Refining a nanobody against bacterial 5-hydroxyisourate hydrolase

Target, 5-hydroxyisourate hydrolase: MSGITTHVLDTAKGKPGKGIQVTLEKKSGNEYQRIGGGKTNDDGRLPGLLADDHELESGIYRISFDTGSYYKSEGLKCFYPEASIVFEIENPTEHFHVPLLISGYGYSTYRGS

Starting nanobody, numbered sequentially along its chain: QVQLQESGGGLVQAGGSLRLSCAASGTGFRIIEMGWYRQAPGKEREFVAAIHSNGFPVYADSVKGRFTISRDNAKNTVYLQMNSLKPEDTAVYYCAVDAVPRSTRREDYYWGQGTQVTVSS

Structure prediction before any mutation:
């Protein structure tokens, strides 16, 4: 389990956002490089977001969620084909929980830990 | 190892209230998120509410304004105050906890055994 985790919740439907493709990247110079990802499980969580042995570093990260495909699979329209959130880690020994609350007309994120 | 104990379920008439509790016990862990899910017979498990270590609450739209989630960090306990209960709220309610052992940075997920809530018309 890594120091960066997420949890996707569809608050409009009252259920986890399962099966959402998540991509985690770290900024290196002017470019982002993929360091993790996968699809959320039935509970809307992704325990394999980063490899268990991944050593976090301070820096700028981007987490992206394929919200468009999720809503399409639910038979609904979504204004947001994806949701991307950039955040900064200053102390890599901490744990960072970055959840996504989603509906078809908005989304929210916050630092949960 | 985190152990969860739910309580507070029962039978109540429509319009009534119940308060659920879930205590997380064990040593050497930090709780990140605590929450409640429910499952009615023959239906998928449904998200109800969650609250993070910073106190930020999240609710499913179907319970907003009727249910209030809160936590006592000193006791590692989450509460769900359920007001204006409806027959549609009848379900087994499960506590869910995300925790990180202090010795590692690995987040683990824990589920309670469930507590029955029955709302009669």
């Amino acid at each position: 389990m890594s120091g960066i985790t997420t949890h996707v919740l569809d608050t409009a439907k009252g259920k986890p956002g399962k099966g959402i493709q998540v991509t985690l990247e770290k900024k290196s110079g002017n470019e982002y490089q993929r360091i993790g990802g996968g699809k959320t499980n039935d509970d809307g969580r992704l325990p394999g977001l980063l490899a268990d042995d991944h050593e976090l570093e301070s820096g700028i990260y981007r987490i992206s969620f394929d919200t468009g495909s999720y809503y399409k699979s639910e038979g609904l329209k979504c204004f947001y084909p994806e949701a991307s959130i950039v955040f900064e880690i200053e102390n890599p020994t901490e744990h960072f929980h970055v959840p996504l609350l989603i509906s078809g007309y908005g989304y929210s994120t916050y630092r949960g830990s | 190892q985190v152990q969860l104990q739910e309580s507070g379920g029962g039978l109540v008439q429509a319009g009534g209230s119940l308060r659920l509790s879930c205590a997380a016990s064990g040593t050497g862990f930090r709780i990140i998120e605590m929450g409640w899910y429910r499952q009615a017979p023959g239906k998928e498990r449904e998200f109800v509410a969650a609250i993070h270590s910073n106190g930020f609450p999240v609710y499913a739209d179907s319970v907003k304004g009727r249910f209030t989630i809160s936590r006592d960090n000193a006791k590692n306990t989450v509460y769900l105050q359920m007001n204006s209960l409806k027959p549609e709220d009848t379900a087994v309610y499960y506590c869910a906890v995300d925790a990180v052992p202090r010795s590692t940075r690995r987040e683990d997920y824990y589920w309670g055994q469930g507590t029955q809530v029955t709302v009669s018309s």

All structures and binding effects described here are predicted by computer, and none has been measured.

What does Tyr59Phe/Arg105His do to the starting design? The nanobody's Tyr59, in CDR2, grazes the target's Thr11, and its Arg105, in CDR3, rests against the target's Gly3.

Result: The candidate ranks lower, so the start remains the working design. No reliable binding arrangement emerges, leaving it unclear whether the lost hydroxyl or the lost charge matters.

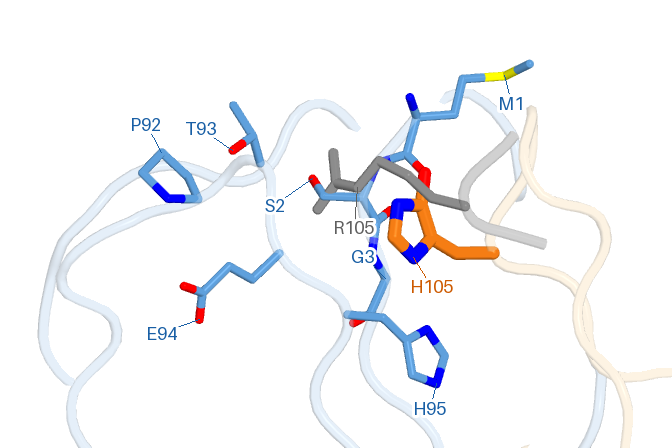
Arg105His near target Met1, Ser2 and Gly3, with the old side chain gray, the new one orange and target residues blue. Throughout, dashed lines are the polar contacts of just the one model drawn; the text counts only contacts that most of the models share.

How does Glu107Arg/Tyr109Phe fare in CDR3? Glu107 hydrogen-bonds to target Thr5, and Tyr109 lies against target Arg45 and Pro47.

Result: The calculation disfavors it and cannot place the nanobody with confidence. A positive charge near target Arg45 could be unwelcome, or the tyrosine hydroxyl could be missed.

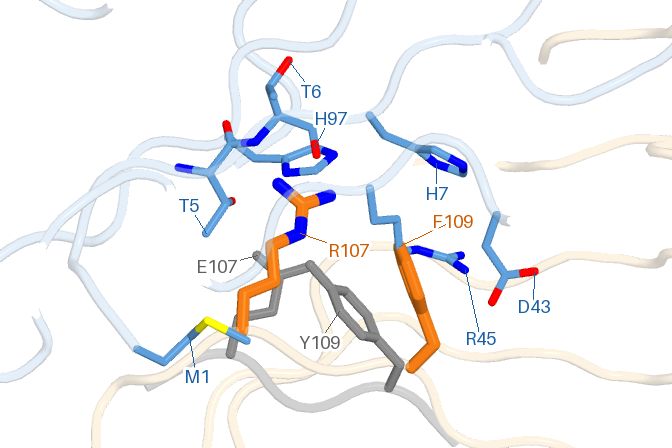
Glu107Arg/Tyr109Phe laid onto the earlier pose, near target Thr5, Asp43 and Arg45.

What follows from Phe56His/Asp98Ser? In CDR2, Phe56 contacts target Tyr110; in CDR3, Asp98 forms a salt bridge with target Arg45.

Result: The predicted effect is negative, again without a dependable model of the complex. Serine cannot pair charges with arginine, a plausible cost, though the histidine may contribute.

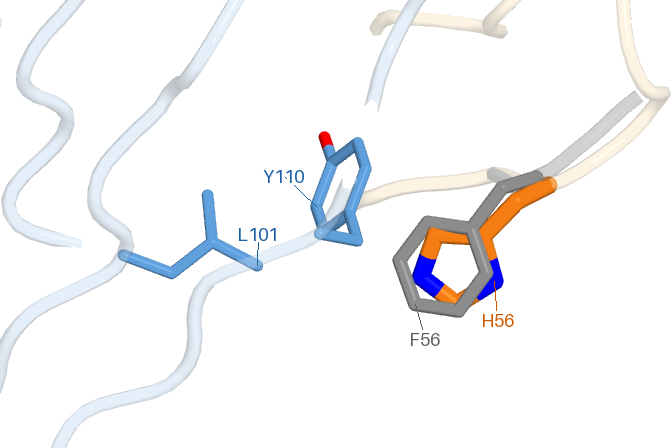
Phe56His laid onto the earlier pose, near target Leu101 and Tyr110.

What about Ile32Leu/Tyr59Arg? Ile32, in CDR1, sits against target His97 and Ser113, while Tyr59 only brushes target Thr11.

Result: This pair ranks below the working design. Its placement is too uncertain for contacts to explain why.

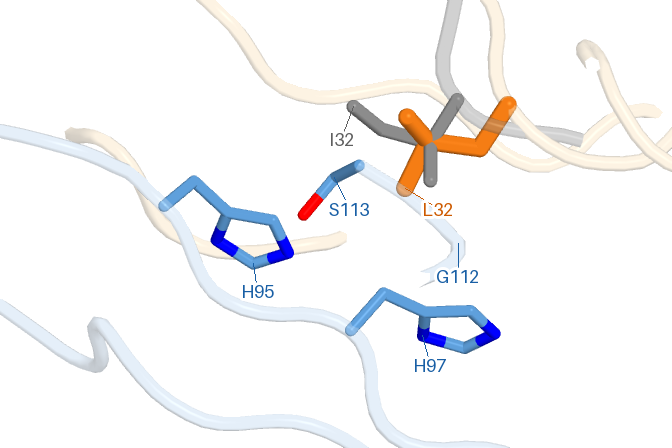
Ile32Leu near target His95, His97 and Ser113.

Where does His52Phe/Asp108Glu rank? His52, in CDR2, hydrogen-bonds to target Tyr110 and also touches target Gly112. Asp108, in CDR3, has no lasting contact.

Result: It ranks far higher and becomes the working design. Phe52 lies against target His97, Pro99 and Gly112, while Glu108 still makes no steady contact. The nanobody's Glu33 loses its salt bridge with target Arg45 but gains a hydrogen bond to target His97, and its Ser53 pairs backbones with target Gly112. A nonpolar ring probably suits the histidine and proline surface, although neither change is tested alone.

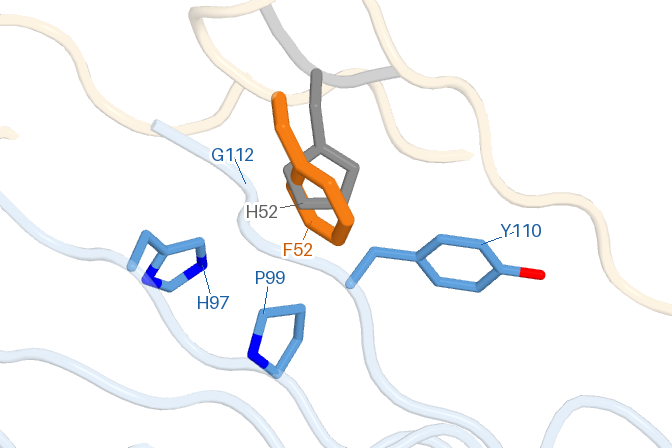
His52Phe among target His97, Pro99, Tyr110 and Gly112.

How does Arg30Ser/Ser53Tyr compare? Arg30, in CDR1, leans on target His95. Ser53, in CDR2, hydrogen-bonds to the backbone of target Gly112 through both its hydroxyl and its own backbone.

Result: The calculation disfavors the candidate. Ser30 merely skims target Met1, and Tyr53 keeps only the backbone pairing. A short side chain probably positions its hydroxyl better here, though the lost arginine contact may also count.

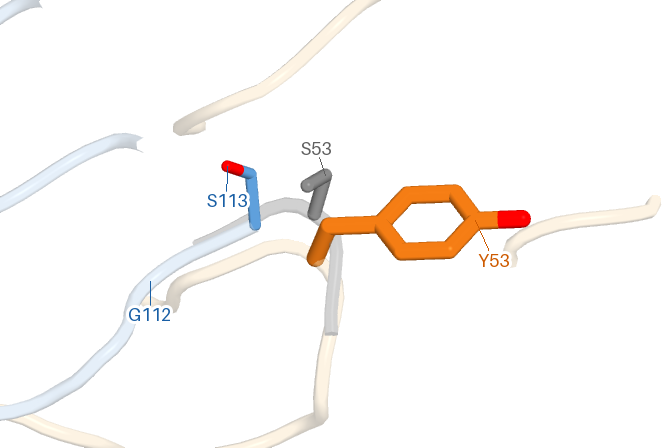
Ser53Tyr beside target Gly112 and Ser113.

What is the effect of Glu33Tyr/Asn54Asp? Glu33, in CDR1, hydrogen-bonds to target His7 and His97. Asn54, in CDR2, hydrogen-bonds to the backbone of target Arg111 and touches target Gly112.

Result: The predicted effect is strongly negative. Tyr33 contacts target His7 without either hydrogen bond, Asp54 hardly reaches target Tyr110 and Arg111, and the nanobody's Ser53 loses its backbone pairing. Both changes remove polar links, which likely explains the drop: tyrosine lacks the carboxylate, and aspartate lacks asparagine's hydrogen-bond donor.

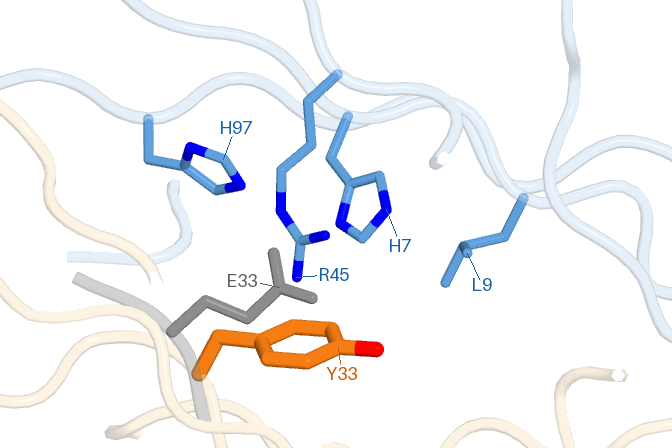
Glu33Tyr near target His7, Arg45 and His97.

What happens with Ile32Leu/Phe52Leu? Ile32 now contacts target His95 and His97, and Phe52 covers target His97, Pro99 and Gly112.

Result: The candidate ranks lower. Leu32 touches target His97 and Ser113, while Leu52 moves to target Leu101 and Tyr110. The nanobody shifts, breaking the backbone bonds from its framework Phe47 to target Gly14 and from its Ser53 to target Gly112. This suggests that position 52 needs the ring's shape as well as nonpolar character.

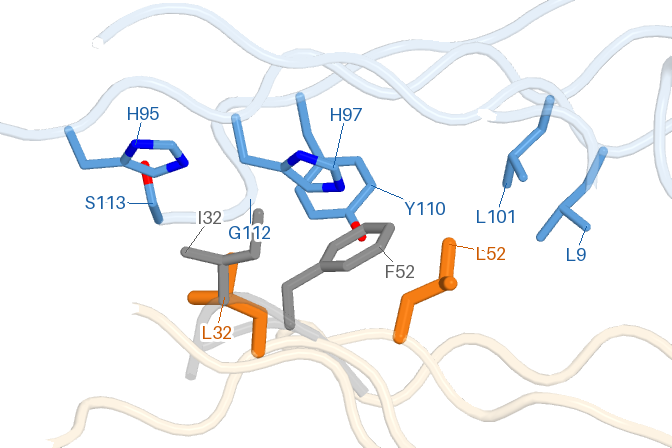
Ile32Leu/Phe52Leu near target His97, Leu101, Tyr110 and Ser113.

How does the calculation treat Arg30Gln/Arg102Ser? Arg30 rests on target His95, and Arg102, in CDR3, has no consistent partner.

Result: The ranking is essentially unchanged, and the working design stays. Gln30 grazes target Met1 and His95, and Ser102 grazes target Met1. Neither arginine seems essential, which points toward position 53 as the cost in Arg30Ser/Ser53Tyr.

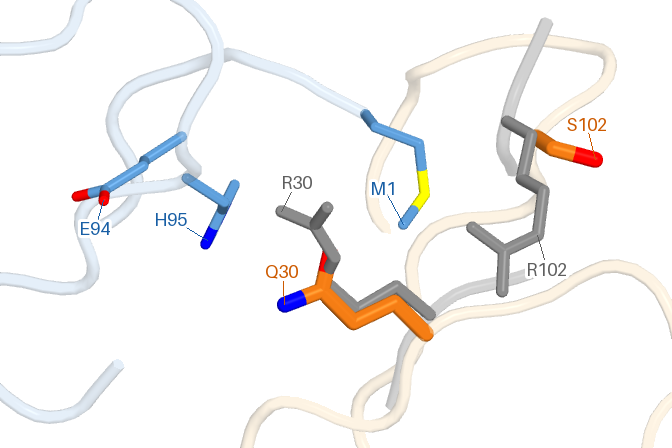
Arg30Gln/Arg102Ser near target Met1, Glu94 and His95.

What does Phe56Trp/Val58Met do in CDR2? Phe56 lies against target Tyr110, and Val58 against target Leu101.

Result: It is heavily disfavored. Trp56 contacts target Leu101 and Ser108, and Met58 reaches target Leu9, Thr11, Gly14 and Lys15. The nanobody moves, and its Phe47 loses both target Leu9 and the backbone bond to target Gly14. The added bulk apparently cannot be accommodated in the previous arrangement.

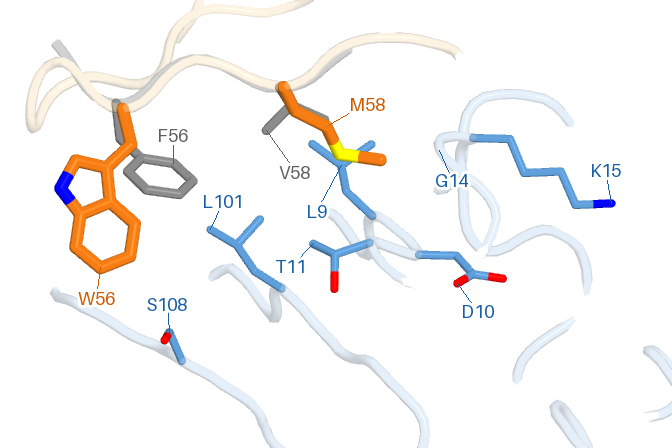
Phe56Trp/Val58Met, with the old binder laid onto the new pose, near target Leu9, Gly14, Leu101 and Ser108.

How does Ala99Ile/Pro101Ser rank? Both positions are in CDR3, and neither is in steady contact with the target.

Result: The calculation favors it, and both changes enter the working design. Neither new residue makes a steady contact, so the interface does not explain the gain. An effect on the loop's shape or flexibility is possible.

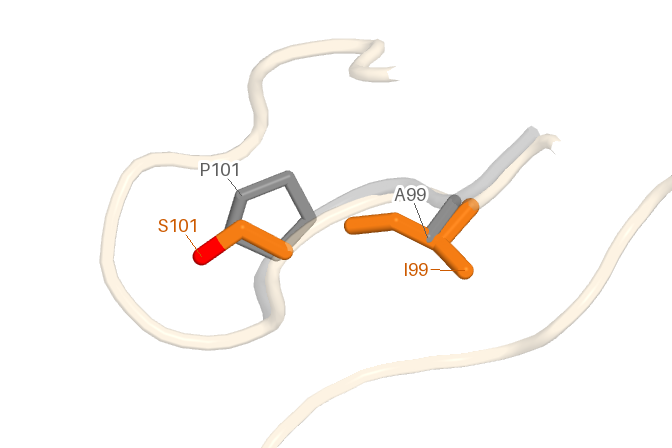
Ala99Ile/Pro101Ser, with no target residue close enough to be drawn.

What comes of Glu33Leu/Phe52Thr? Glu33 hydrogen-bonds to target His7 and His97, and Phe52 sits on target His97, Pro99 and Gly112.

Result: The candidate falls far below the working design. Leu33 touches target His7 but offers no side-chain hydrogen bond, and Thr52 contacts only target Tyr110. The nanobody shifts and loses its backbone bonds to target Gly14 and Gly112. Giving up both the carboxylate and the ring probably undermines the anchoring around target His97.

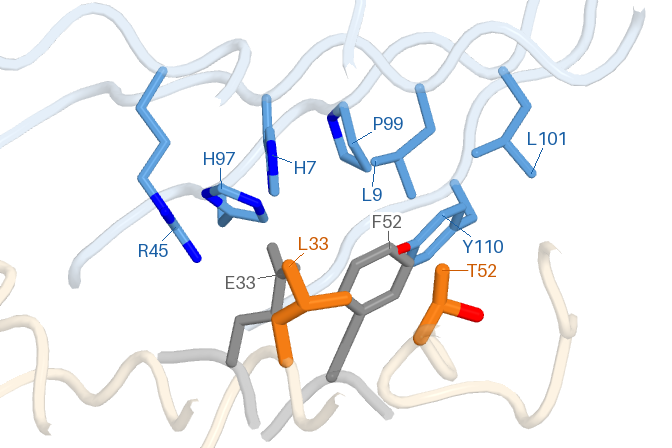
Glu33Leu/Phe52Thr near target His7, His97, Pro99 and Tyr110.

What is predicted for Asn54Leu/Phe56Lys? Asn54 hydrogen-bonds to the backbone of target Arg111 and touches target Gly112, while Phe56 contacts target Tyr110.

Result: The predicted effect is positive, making this the working design. Leu54 lies along target Arg111, Gly112 and Ser113, and its backbone bonds to Gly112. Lys56 keeps the contact with target Tyr110, and the nanobody's Ile32 gains target Ser113. A closer fit to the target's C-terminal tail seems to outweigh the lost asparagine bond, though lysine may share the credit.

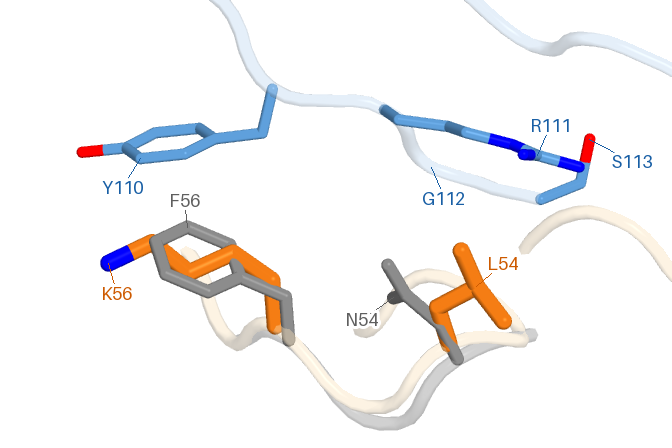
Asn54Leu/Phe56Lys along target Tyr110, Arg111, Gly112 and Ser113.

Where does Tyr59His/Glu107Ile land? Tyr59 skims target Thr11, and Glu107 now rests on target Thr5 and Pro47.

Result: The two designs rank about level, so neither change is kept. His59 still skims target Thr11. Ile107 retains both contacts and adds a backbone hydrogen bond to target Ser2, but the nanobody's Tyr109 loses hydrogen bonds to target Asn41 and Asp43. These gains and losses may cancel.

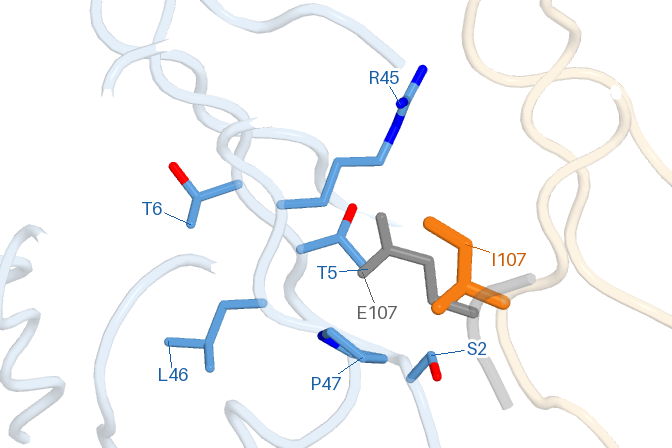
Glu107Ile near target Ser2, Thr5 and Pro47.

How does Val100Thr/Tyr109Arg fare in CDR3? Val100 contacts target His95. Tyr109 hydrogen-bonds to target Asn41 and Asp43 and lies against target Arg45.

Result: The calculation strongly disfavors it and finds no trustworthy placement. Arginine beside target Arg45 may be repelled, and threonine makes a nonpolar contact more polar. Both candidates that replace Tyr109 lose a reliable placement, suggesting that tyrosine matters, although each carries a second change.

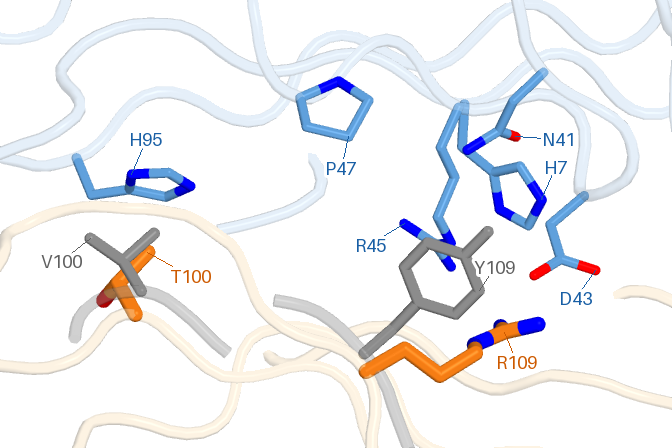
Val100Thr/Tyr109Arg near target Asn41, Asp43, Arg45 and His95.

What does Leu54Asn/Lys56Val do? Leu54 runs along target Arg111 to Ser113, its backbone bonded to Gly112, and Lys56 touches target Tyr110.

Result: It ranks lower. Asn54 recovers its bond to the backbone of target Arg111 but loses target Ser113 and the backbone bond to Gly112. Val56 still touches target Tyr110. This fits a preference for leucine at 54, without excluding a role for lysine at 56.

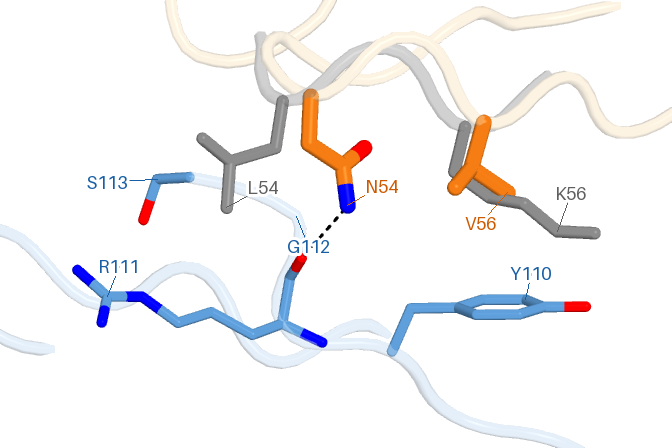
Leu54Asn/Lys56Val beside target Tyr110, Arg111, Gly112 and Ser113.

How does Ile32Leu/Glu107Tyr compare? Ile32 contacts target Thr5, His95, His97 and Ser113, and Glu107 contacts target Thr5 and Pro47.

Result: The predicted effect is roughly neutral, and the working design stands. Leu32 keeps only the target histidines, while Tyr107 adds target Leu46 to the glutamate's partners. Position 107 seems not to need a negative charge, and leucine appears tolerable at 32, so the earlier declines with Ile32Leu may owe more to the accompanying changes.

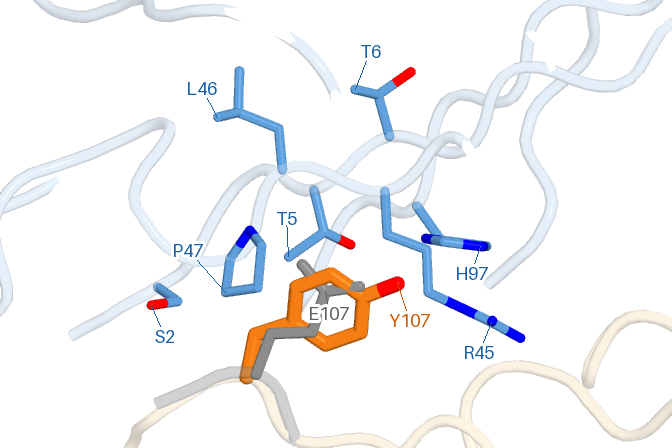
Glu107Tyr near target Thr5, Leu46 and Pro47.

The best design carries His52Phe/Asn54Leu/Phe56Lys/Ala99Ile/Pro101Ser/Asp108Glu. It ranks far above the start, and its interface is predicted with confidence.

Final nanobody: QVQLQESGGGLVQAGGSLRLSCAASGTGFRIIEMGWYRQAPGKEREFVAAIFSLGKPVYADSVKGRFTISRDNAKNTVYLQMNSLKPEDTAVYYCAVDIVSRSTRREEYYWGQGTQVTVSS

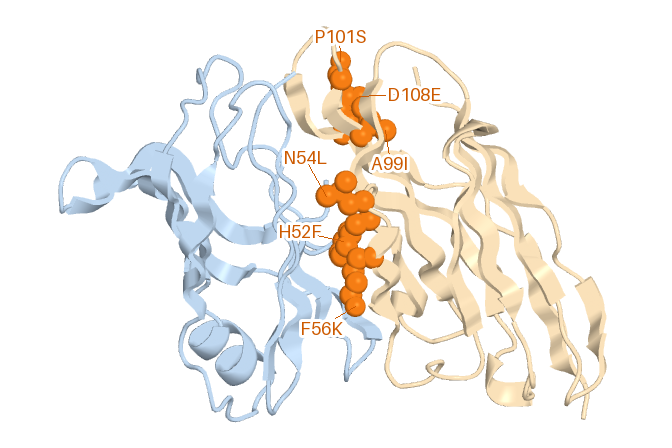
The whole final complex, with the target pale blue, the nanobody pale orange and side chains that differ from the start as orange spheres.

The predictions favor a nanobody anchored around the target's His7, His97 and C-terminal tail. They prefer a carboxylate at nanobody position 33 for those histidines, a phenyl ring at 52 over target His97 and Pro99, a small hydroxyl at 53 for target Gly112, and leucine at 54 along the tail. Lys56 against target Tyr110 and a compact Val58 against target Leu101 complete this side, while framework Phe47 and Asp61 make backbone bonds to target Gly14 and Thr11.

In CDR3, the favored design keeps Asp98 and Tyr109 against target Arg45, Val100 on target His95, and a salt bridge from Arg106 to target Asp52. Ile99 and Ser101 are favored together without steady target contact. Nanobody positions 30 and 102 appear tolerant, and 107 accepts isoleucine or tyrosine.

The predictions weigh against replacing Glu33, shrinking Phe52, enlarging Ser53, enlarging positions 56 and 58 together, or placing arginine at 107 or 109. Every candidate that breaks the backbone bond to target Gly14 or Ser53's pairing with target Gly112 ranks lower. Because the changes come in pairs, these preferences for individual residues remain inferences.